A binder for this site on EthD, the ethyl tert-butyl ether degradation protein of Alphaproteobacteria, faces a problem of mixed chemistry. Nonpolar side chains lie beside charged ones, across both helices and loops. Covering the nonpolar groups frees water from their surface and is generally favorable, while covering a charge is costly unless it finds a partner.

The target sequence is: MGLYTYVAFICPTPGREEEFDHWYDTVHMPDVARMPGVVSARRFHIERIKTKDWEPPAWRSMAIYELETDDPEITLAAIREASGTDIMPLSDAMTKDGMLTIVGRPTASIG

The starting design, a 68-residue minibinder, is: SMTNEEIRQRAIELIQEAMDADSDNAEEILEEIEEIMEIIEEVGDEELEPIYNLLYLWAKGLEKIINS

The predicted pose of the binder on its target:
């Protein structure tokens, strides 16, 4: 059993940002959080993106999930398989265009 | 026999039950999940591997309820 942090950078469908925020916070994030191995979830409005020499997708939202799992690849694959089914219905207020997902293993912290 | 789509649909239904499981019904739900996992193993189609992995995760979740 190990601890991992799963981060998703997401683009709401243009013009439907308020609908996205509500749906994500009240429906989607709870659905992801009840998958086995997901121990917490937080969502952020992205205030600023700075890159060097490239134009990032218009990510307006970032979600962070803490995982406790033997294998994060299995947990992530399960989330992907559940996505769009009755156990994790999706909204047209979210686009997958430009979505970035990252898994990291925490090694150090301050505070 | 069940088609791949029928297997996937049954799996999703069982997982929805598992989401609401408690100590009173977790064992029954786990048994049904294990039956579908056995069917998938017999079919041997790689297309079903993602739903098998999803069932596996929920089976482990139910085992924790049963053994708590």
């Amino acid at each position: 059993m190990g601890l991992y942090t799963y981060v998703a950078f997401i683009c709401p469908t243009p013009g439907r940002e308020e609908e996205f925020d509500h749906w994500y916070d009240t429906v989607h994030m709870p659905d992801v959080a009840r998958m086995p191995g997901v121990v917490s979830a937080r969502r952020f409005h992205i205030e600023r993106i700075k890159t060097k020499d490239w134009e990032p997708p218009a990510w307006r939202s970032m979600a962070i999930y803490e995982l406790e799992t033997d294998d994060p690849e299995i947990t992530l694959a399960a989330i992907r398989e559940a996505s769009g089914t009755d156990i994790m219905p999706l909204s047209d207020a979210m686009t997958k265009d430009g979505m970035l997902t990252i898994v990291g293993r925490p090694t150090a912290s301050i505070g | 026999s069940m088609t791949n789509e029928e297997i996937r649909q049954r799996a999703i239904e069982l997982i929805q039950e598992a989401m609401d499981a408690d100590s009173d019904n977790a064992e029954e739900i786990l048994e049904e999940i294990e039956e579908i996992m056995e069917i998938i193993e017999e079919v041997g189609d790689e297309e079903l591997e993602p739903i098998y992995n999803l069932l596996y995760l929920w089976a482990k979740g139910l085992e924790k309820i049963i053994n708590s």

Every structure here, and every gain, loss or tie, is computed rather than measured.

The starting binder uses two helices. On helix 1, Arg8 forms a salt bridge with target Glu81, while Ile12, Ile15 and Met19 gather around target Ile87. On helix 3, Pro50 and Ile51 lie against target Glu81, Leu54 covers target Ala78, Glu81 and Ala82, and Leu57 and Trp58 meet target Pro36. Each trial mutates the binder, beginning from the best design so far, and only improvements are carried forward.

In the first trial, after Lys64 to Phe on helix 3, the binder is predicted to hold the target more loosely than the starting design does. The lysine only grazes target Met1, yet the variant cannot be placed reliably on the target. So faint a contact does not explain the loss.

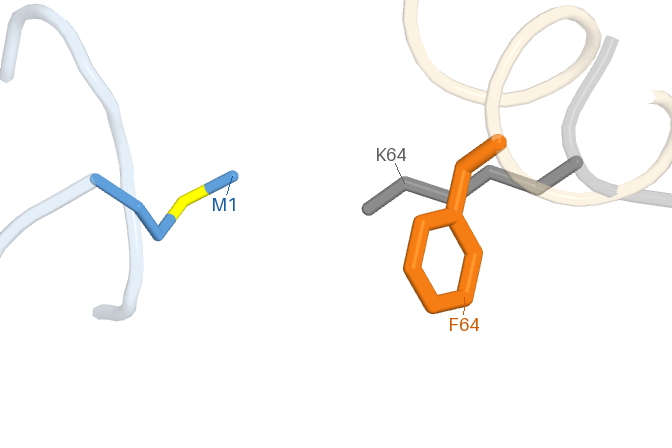
Lys64 to Phe near target Met1, with the old side chain in gray, the new one in orange and the target in blue. Dashes in these pictures mark polar contacts in a single prediction; the text goes by what most predictions agree on, which may be fewer bonds.

Per the model, Arg8 to His probably leaves recognition of the target intact. The salt bridge with target Glu81 becomes a hydrogen bond, and binder Ile51 loses contact with that glutamate. A different polar partner seems to serve about as well, but a tie leaves Arg8 in place.

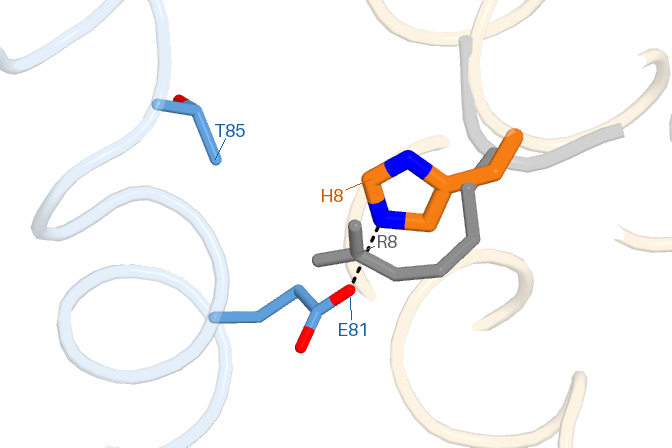
Arg8 to His, with target Glu81 and Thr85.

For Ile15 to Val with Gly61 to Asn, the modelled interface is likely better than that of the starting design. Valine, one carbon smaller, still rests on target Ile87. On helix 3, asparagine reaches target Pro36, where glycine has no lasting contact, although binder Leu54 lets go of target Ala82. The added reach may account for the gain, but the trial cannot separate the two mutations. Both are carried forward.

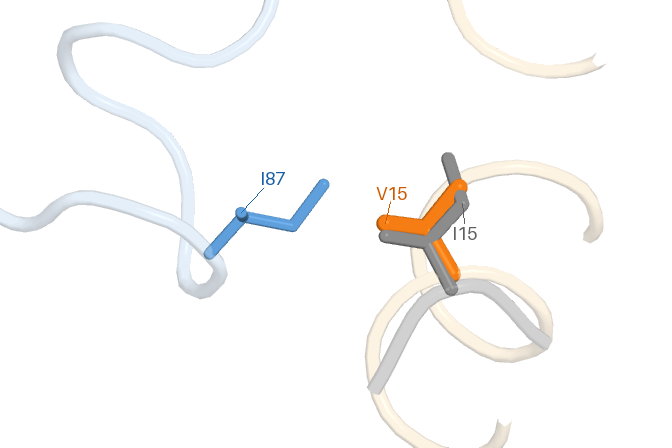
Ile15 to Val, with target Ile87.

The Ile51 to Trp variant is expected to bind less strongly than the best design so far. Isoleucine lies against target Glu81, whereas tryptophan merely brushes target Glu81 and Thr85, and the salt bridge from binder Arg8 disappears. The bulky ring may disturb the arrangement around the glutamate.

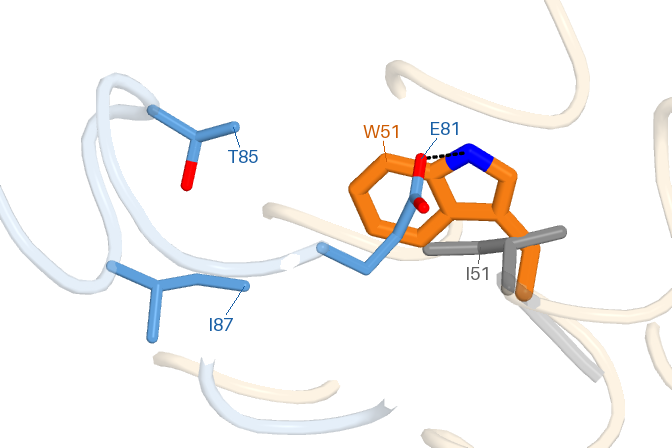
Ile51 to Trp, with target Glu81, Thr85 and Ile87.

After Asn53 to Tyr on helix 3, the binder is predicted to hold the target far more tightly than the best design so far does. Asparagine hardly reaches target Ile74, but tyrosine lies across target Ile74 and Ala77. Binder Leu54 and Leu57 also gain contact with target Ala82 and Ala78, respectively. A broad ring plausibly covers this nonpolar helical surface better than a short amide can. Tyr53 is kept.

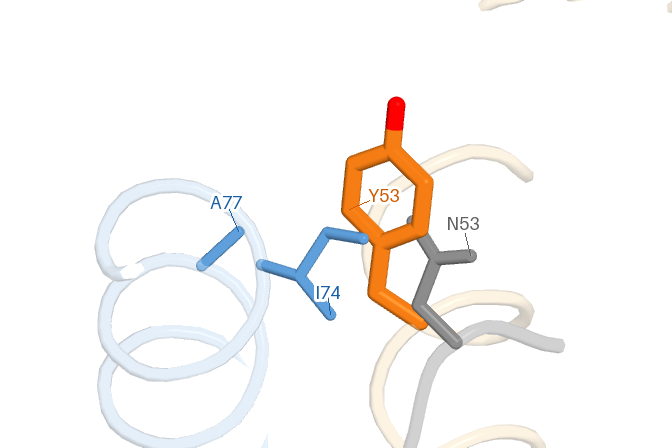
Asn53 to Tyr, with target Ile74 and Ala77.

In the model, Tyr56 to Asn with Leu57 to Asp probably impairs recognition. Binder position 56 gives up only a glancing touch on target Ile74. Binder Leu57, however, spans target Pro36, Ile74 and Ala78, and aspartate retains just the proline, which binder Asn61 now leaves. A carboxylate against nonpolar surface is the likelier culprit, though neither mutation is tested alone.

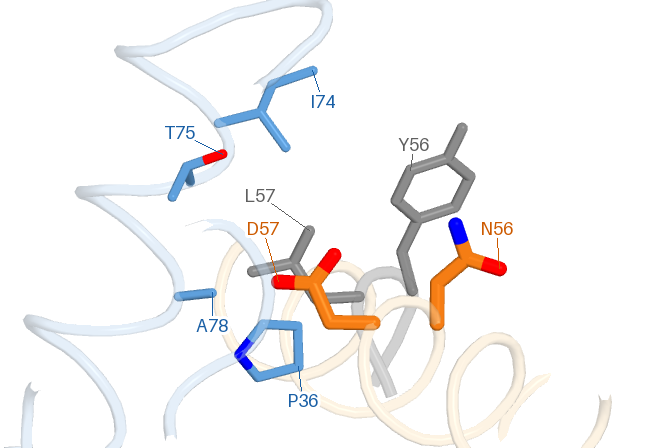
Leu57 to Asp and Tyr56 to Asn, with target Pro36, Ile74, Thr75 and Ala78.

The computed interface for Tyr53 to Gly is likely worse than that of the best design so far. Removing the side chain removes its contacts with target Ile74 and Ala77, which supports the idea that the ring contributes directly. Glycine may also loosen the helix.

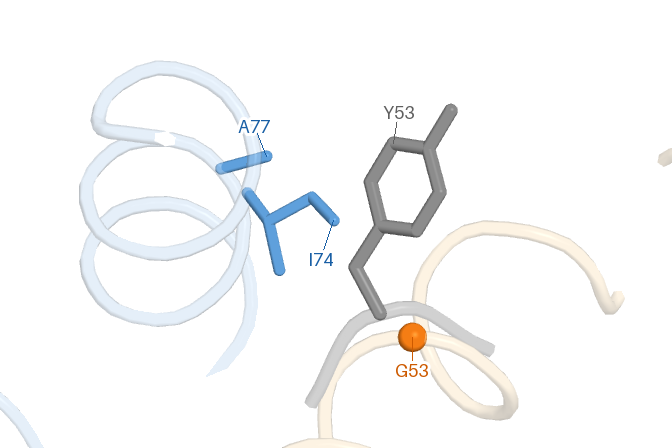
Tyr53 to Gly, with target Ile74 and Ala77.

The variant carrying Val15 to Ile and Leu54 to Asp is predicted to bind far less strongly than the best design so far. No dependable bound arrangement emerges. Isoleucine at binder position 15 is already tolerated in the starting design, so suspicion falls on the aspartate. It replaces a leucine that sits on target Ala78 and Ala82, whose methyl groups offer a charge nothing in return for lost water.

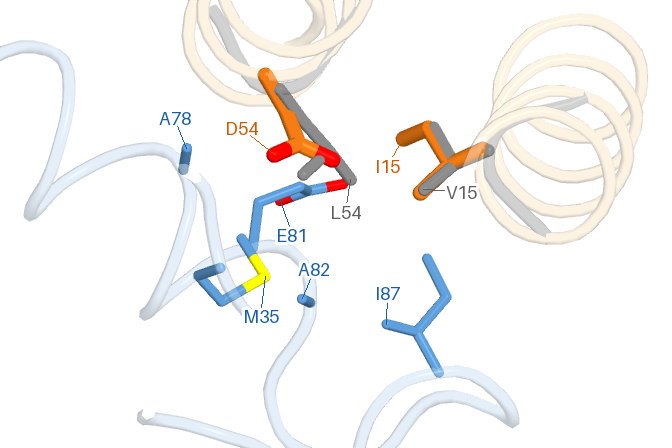
Leu54 to Asp and Val15 to Ile, laid onto the earlier design's pose, with target Met35, Ala78, Glu81, Ala82 and Ile87.

After Arg8 to Val and Leu54 to Met, the binder is expected to hold on far more loosely than the best design so far. Valine gives up the salt bridge to target Glu81. Methionine keeps target Ala78 and Ala82 and adds target Glu81 and Ile87, but binder Tyr53 leaves target Ala77 and binder Leu57 leaves target Ala78. Elsewhere, binder Gln16 meets target Asp86, and target Arg34 gains a backbone hydrogen bond with binder Met19 and a salt bridge with binder Asp20. The binder seems to shift, and new contacts need not repay those they displace.

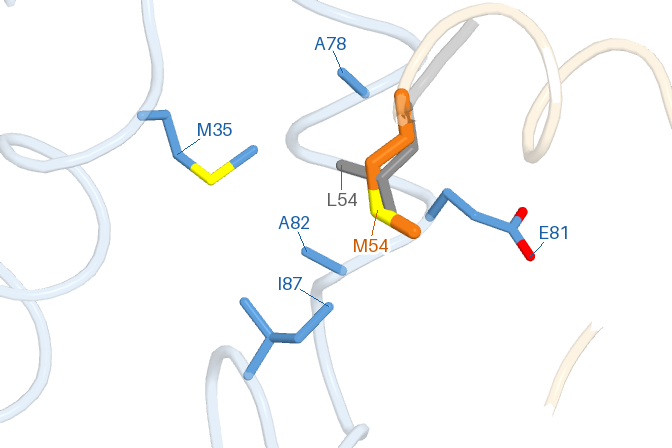
Leu54 to Met, with target Met35, Ala78, Glu81, Ala82 and Ile87.

According to the model, Tyr53 to Arg with Leu54 to Ala probably impairs recognition severely. The original pair covers target Ile74, Ala77, Ala78 and Ala82, while the variant's placement is too uncertain to assign contacts. Exchanging a ring for a charge and shortening its neighbor presumably strips away much of that nonpolar cover.

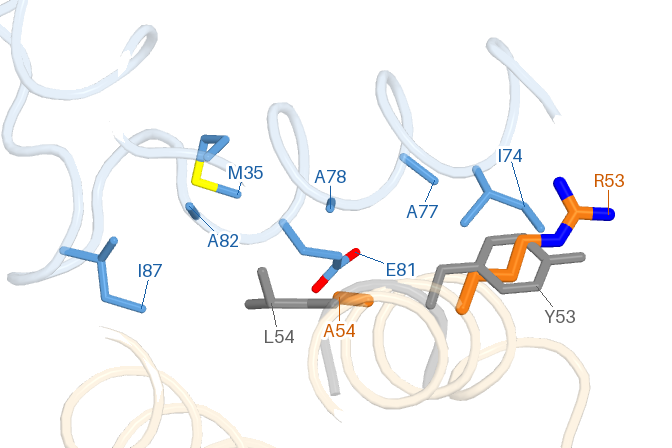
Leu54 to Ala and Tyr53 to Arg, with target residues including Ile74, Ala77, Ala78 and Ala82.

For Ile51 to His with Asn61 to Leu, the predicted interface is likely far worse than that of the best design so far. The old residues touch target Glu81 and Pro36, respectively, and the variant has no reliable position on the target. Either mutation, or both, could be responsible.

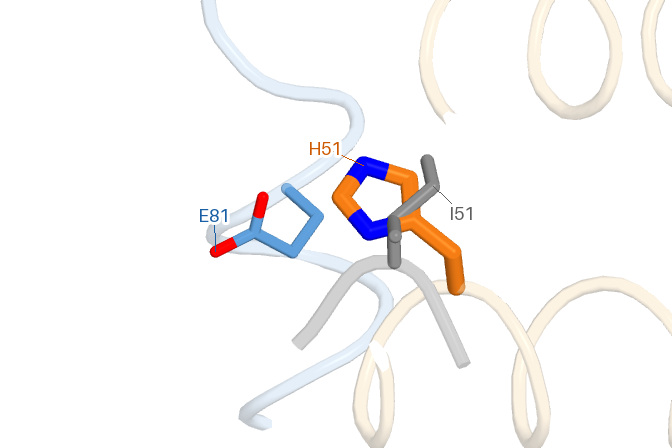
Ile51 to His, with target Glu81.

With Ile51 to Arg and Asn61 to Leu, computed binding is again far weaker than that of the best design so far. Arginine could in principle pair with target Glu81, but no trustworthy complex appears. Because this trial and the previous one both remove Ile51 and both introduce Leu61, the cause remains unresolved.

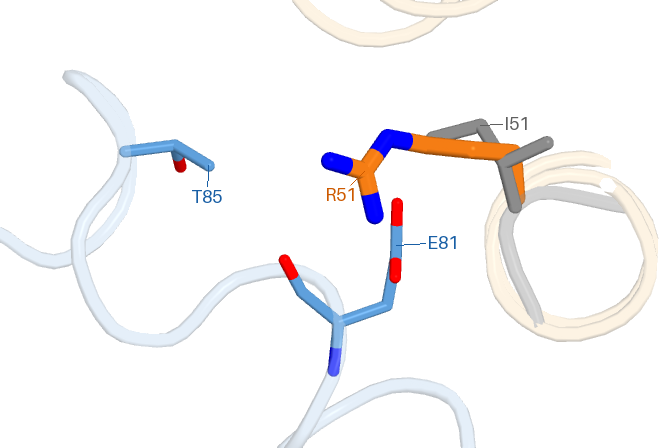
Ile51 to Arg, laid onto the earlier design's pose, with target Glu81 and Thr85.

After Gln16 to Leu and Tyr56 to Met, the binder is predicted to hold the target more tightly than the best design so far does. On helix 1, glutamine only skims target Asp86 and Ile87, whereas leucine settles against both. Methionine drops the tyrosine's faint touch on target Ile74, and binder Leu57 also leaves that residue. Better nonpolar cover of the target loop is a reasonable explanation, although neither mutation is isolated. Both are carried forward.

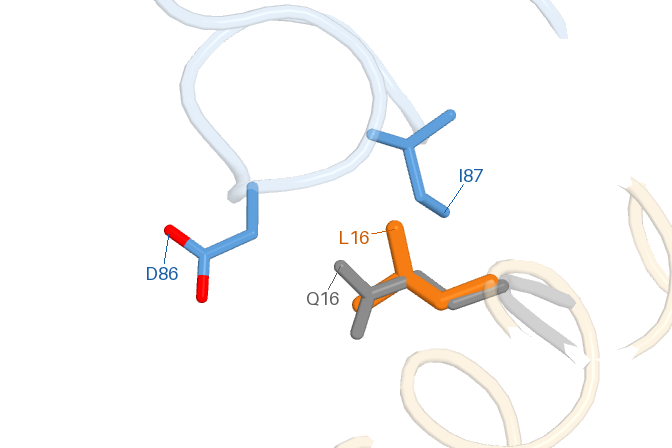
Gln16 to Leu, with target Asp86 and Ile87.

Per the model, Val15 to Asp with Leu57 to Lys probably damages recognition greatly. The valine rests on target Ile87 and the leucine on target Pro36 and Ala78, and their replacements leave the binding geometry uncertain. Each helix now presents a charge where the target is nonpolar, a likely source of the loss.

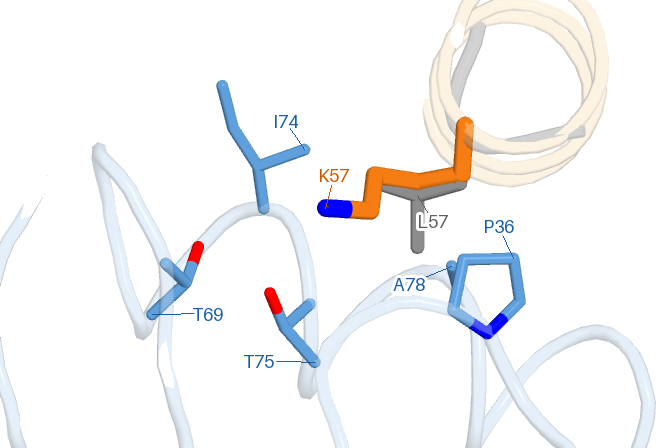
Leu57 to Lys, laid onto the earlier design's pose, with target Pro36, Thr69, Ile74, Thr75 and Ala78.

The modelled interface for Pro50 to Tyr with Tyr53 to Met is likely worse than that of the best design so far. The new tyrosine keeps the proline's contact with target Glu81 and adds target Ala77 and Arg80. Methionine still reaches target Ile74 and Ala77, and binder Leu54 gains target Glu81. These contacts do not explain the decline.

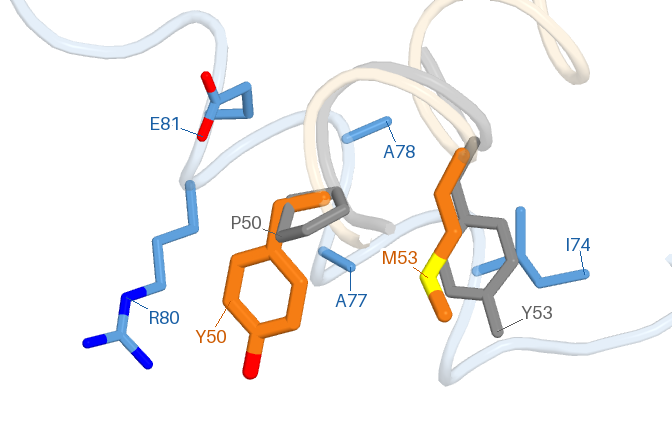
Tyr53 to Met and Pro50 to Tyr, with target Ile74, Ala77, Ala78, Arg80 and Glu81.

The variant with Tyr53 to Leu and Trp58 to Tyr is expected to bind less strongly than the best design so far. Leucine keeps target Ile74 but misses target Ala77, and the new tyrosine keeps target Pro36 but misses target Met35. Binder Leu57 trades target Ala78 for target Ile74. Both replacements are smaller, which suggests that reach matters as well as nonpolar character.

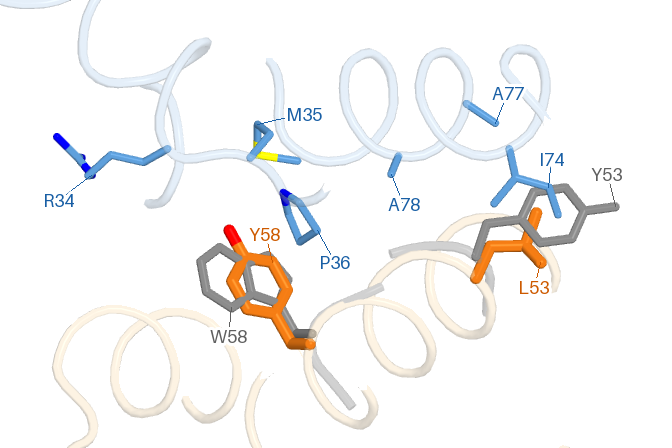
Trp58 to Tyr and Tyr53 to Leu, with target Arg34, Met35, Pro36, Ile74, Ala77 and Ala78.

After Leu54 to Asp and Leu57 to Met, the predicted hold is far looser than that of the best design so far. The two leucines cover target Pro36, Ala78 and Ala82, and the variant cannot be positioned with confidence. Aspartate at binder position 54 again accompanies a large loss, now with a different companion, strengthening the inference that this surface disfavors its charge.

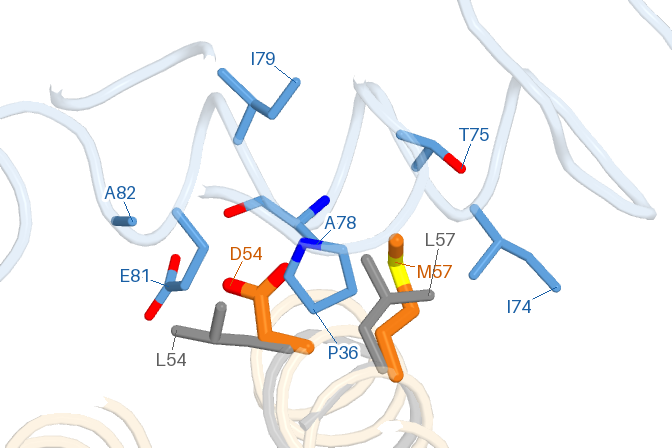
Leu57 to Met and Leu54 to Asp, laid onto the earlier design's pose, with target residues including Pro36, Ile74, Ala78 and Ala82.

In the model, Val15 to Leu with Ile51 to Leu probably impairs recognition. The new side chains preserve the contacts with target Ile87 and Glu81, respectively, while binder Leu54 gains target Glu81 and binder Leu57 loses target Ala78. Altered branching may change the fit, but the contacts give no clear reason.

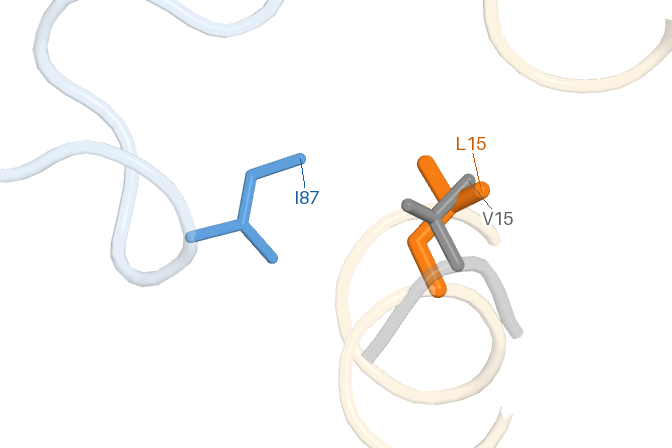
Val15 to Leu, with target Ile87.

The best design overall carries Ile15 to Val, Gln16 to Leu, Asn53 to Tyr, Tyr56 to Met and Gly61 to Asn. It is predicted to bind far better than the starting design, and its interface is modelled with confidence.

Its sequence is: SMTNEEIRQRAIELVLEAMDADSDNAEEILEEIEEIMEIIEEVGDEELEPIYYLLMLWAKNLEKIINS

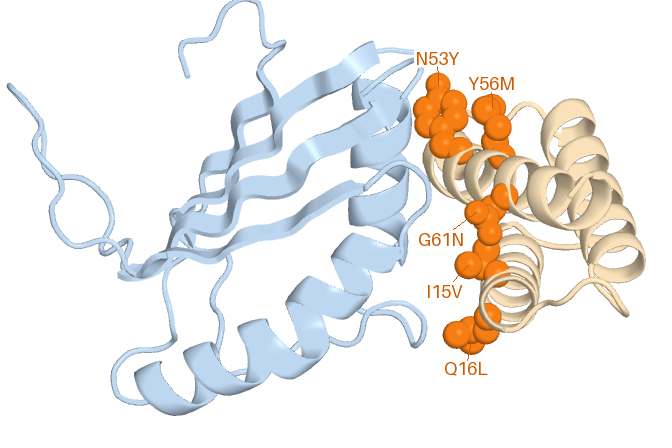
The final complex, with the target in pale blue, the binder in pale orange and side chains that differ from the start as orange spheres.

The predictions favor a broad nonpolar face on binder helix 3. The clearest evidence supports tyrosine at position 53, over target Ile74 and Ala77. Paired mutations also point to Leu54 on target Ala78 and Ala82, Leu57 on target Pro36 and Ala78, and a large ring at Trp58 on target Met35 and Pro36, with Asn61 alongside. On helix 1, the favored design surrounds target Ile87 with Ile12, Val15, Leu16 and Met19.

Near target Glu81, the predictions favor a polar partner at binder position 8, either arginine or histidine, and isoleucine over a bulky ring at position 51. Binder Lys60 also pairs with target Asp70 in the final model, though no trial tests it. The changes to avoid, as far as these predictions can tell, are charges at the nonpolar contacts, especially aspartate at binder position 54, smaller side chains in place of the rings at 53 and 58, and phenylalanine at 64.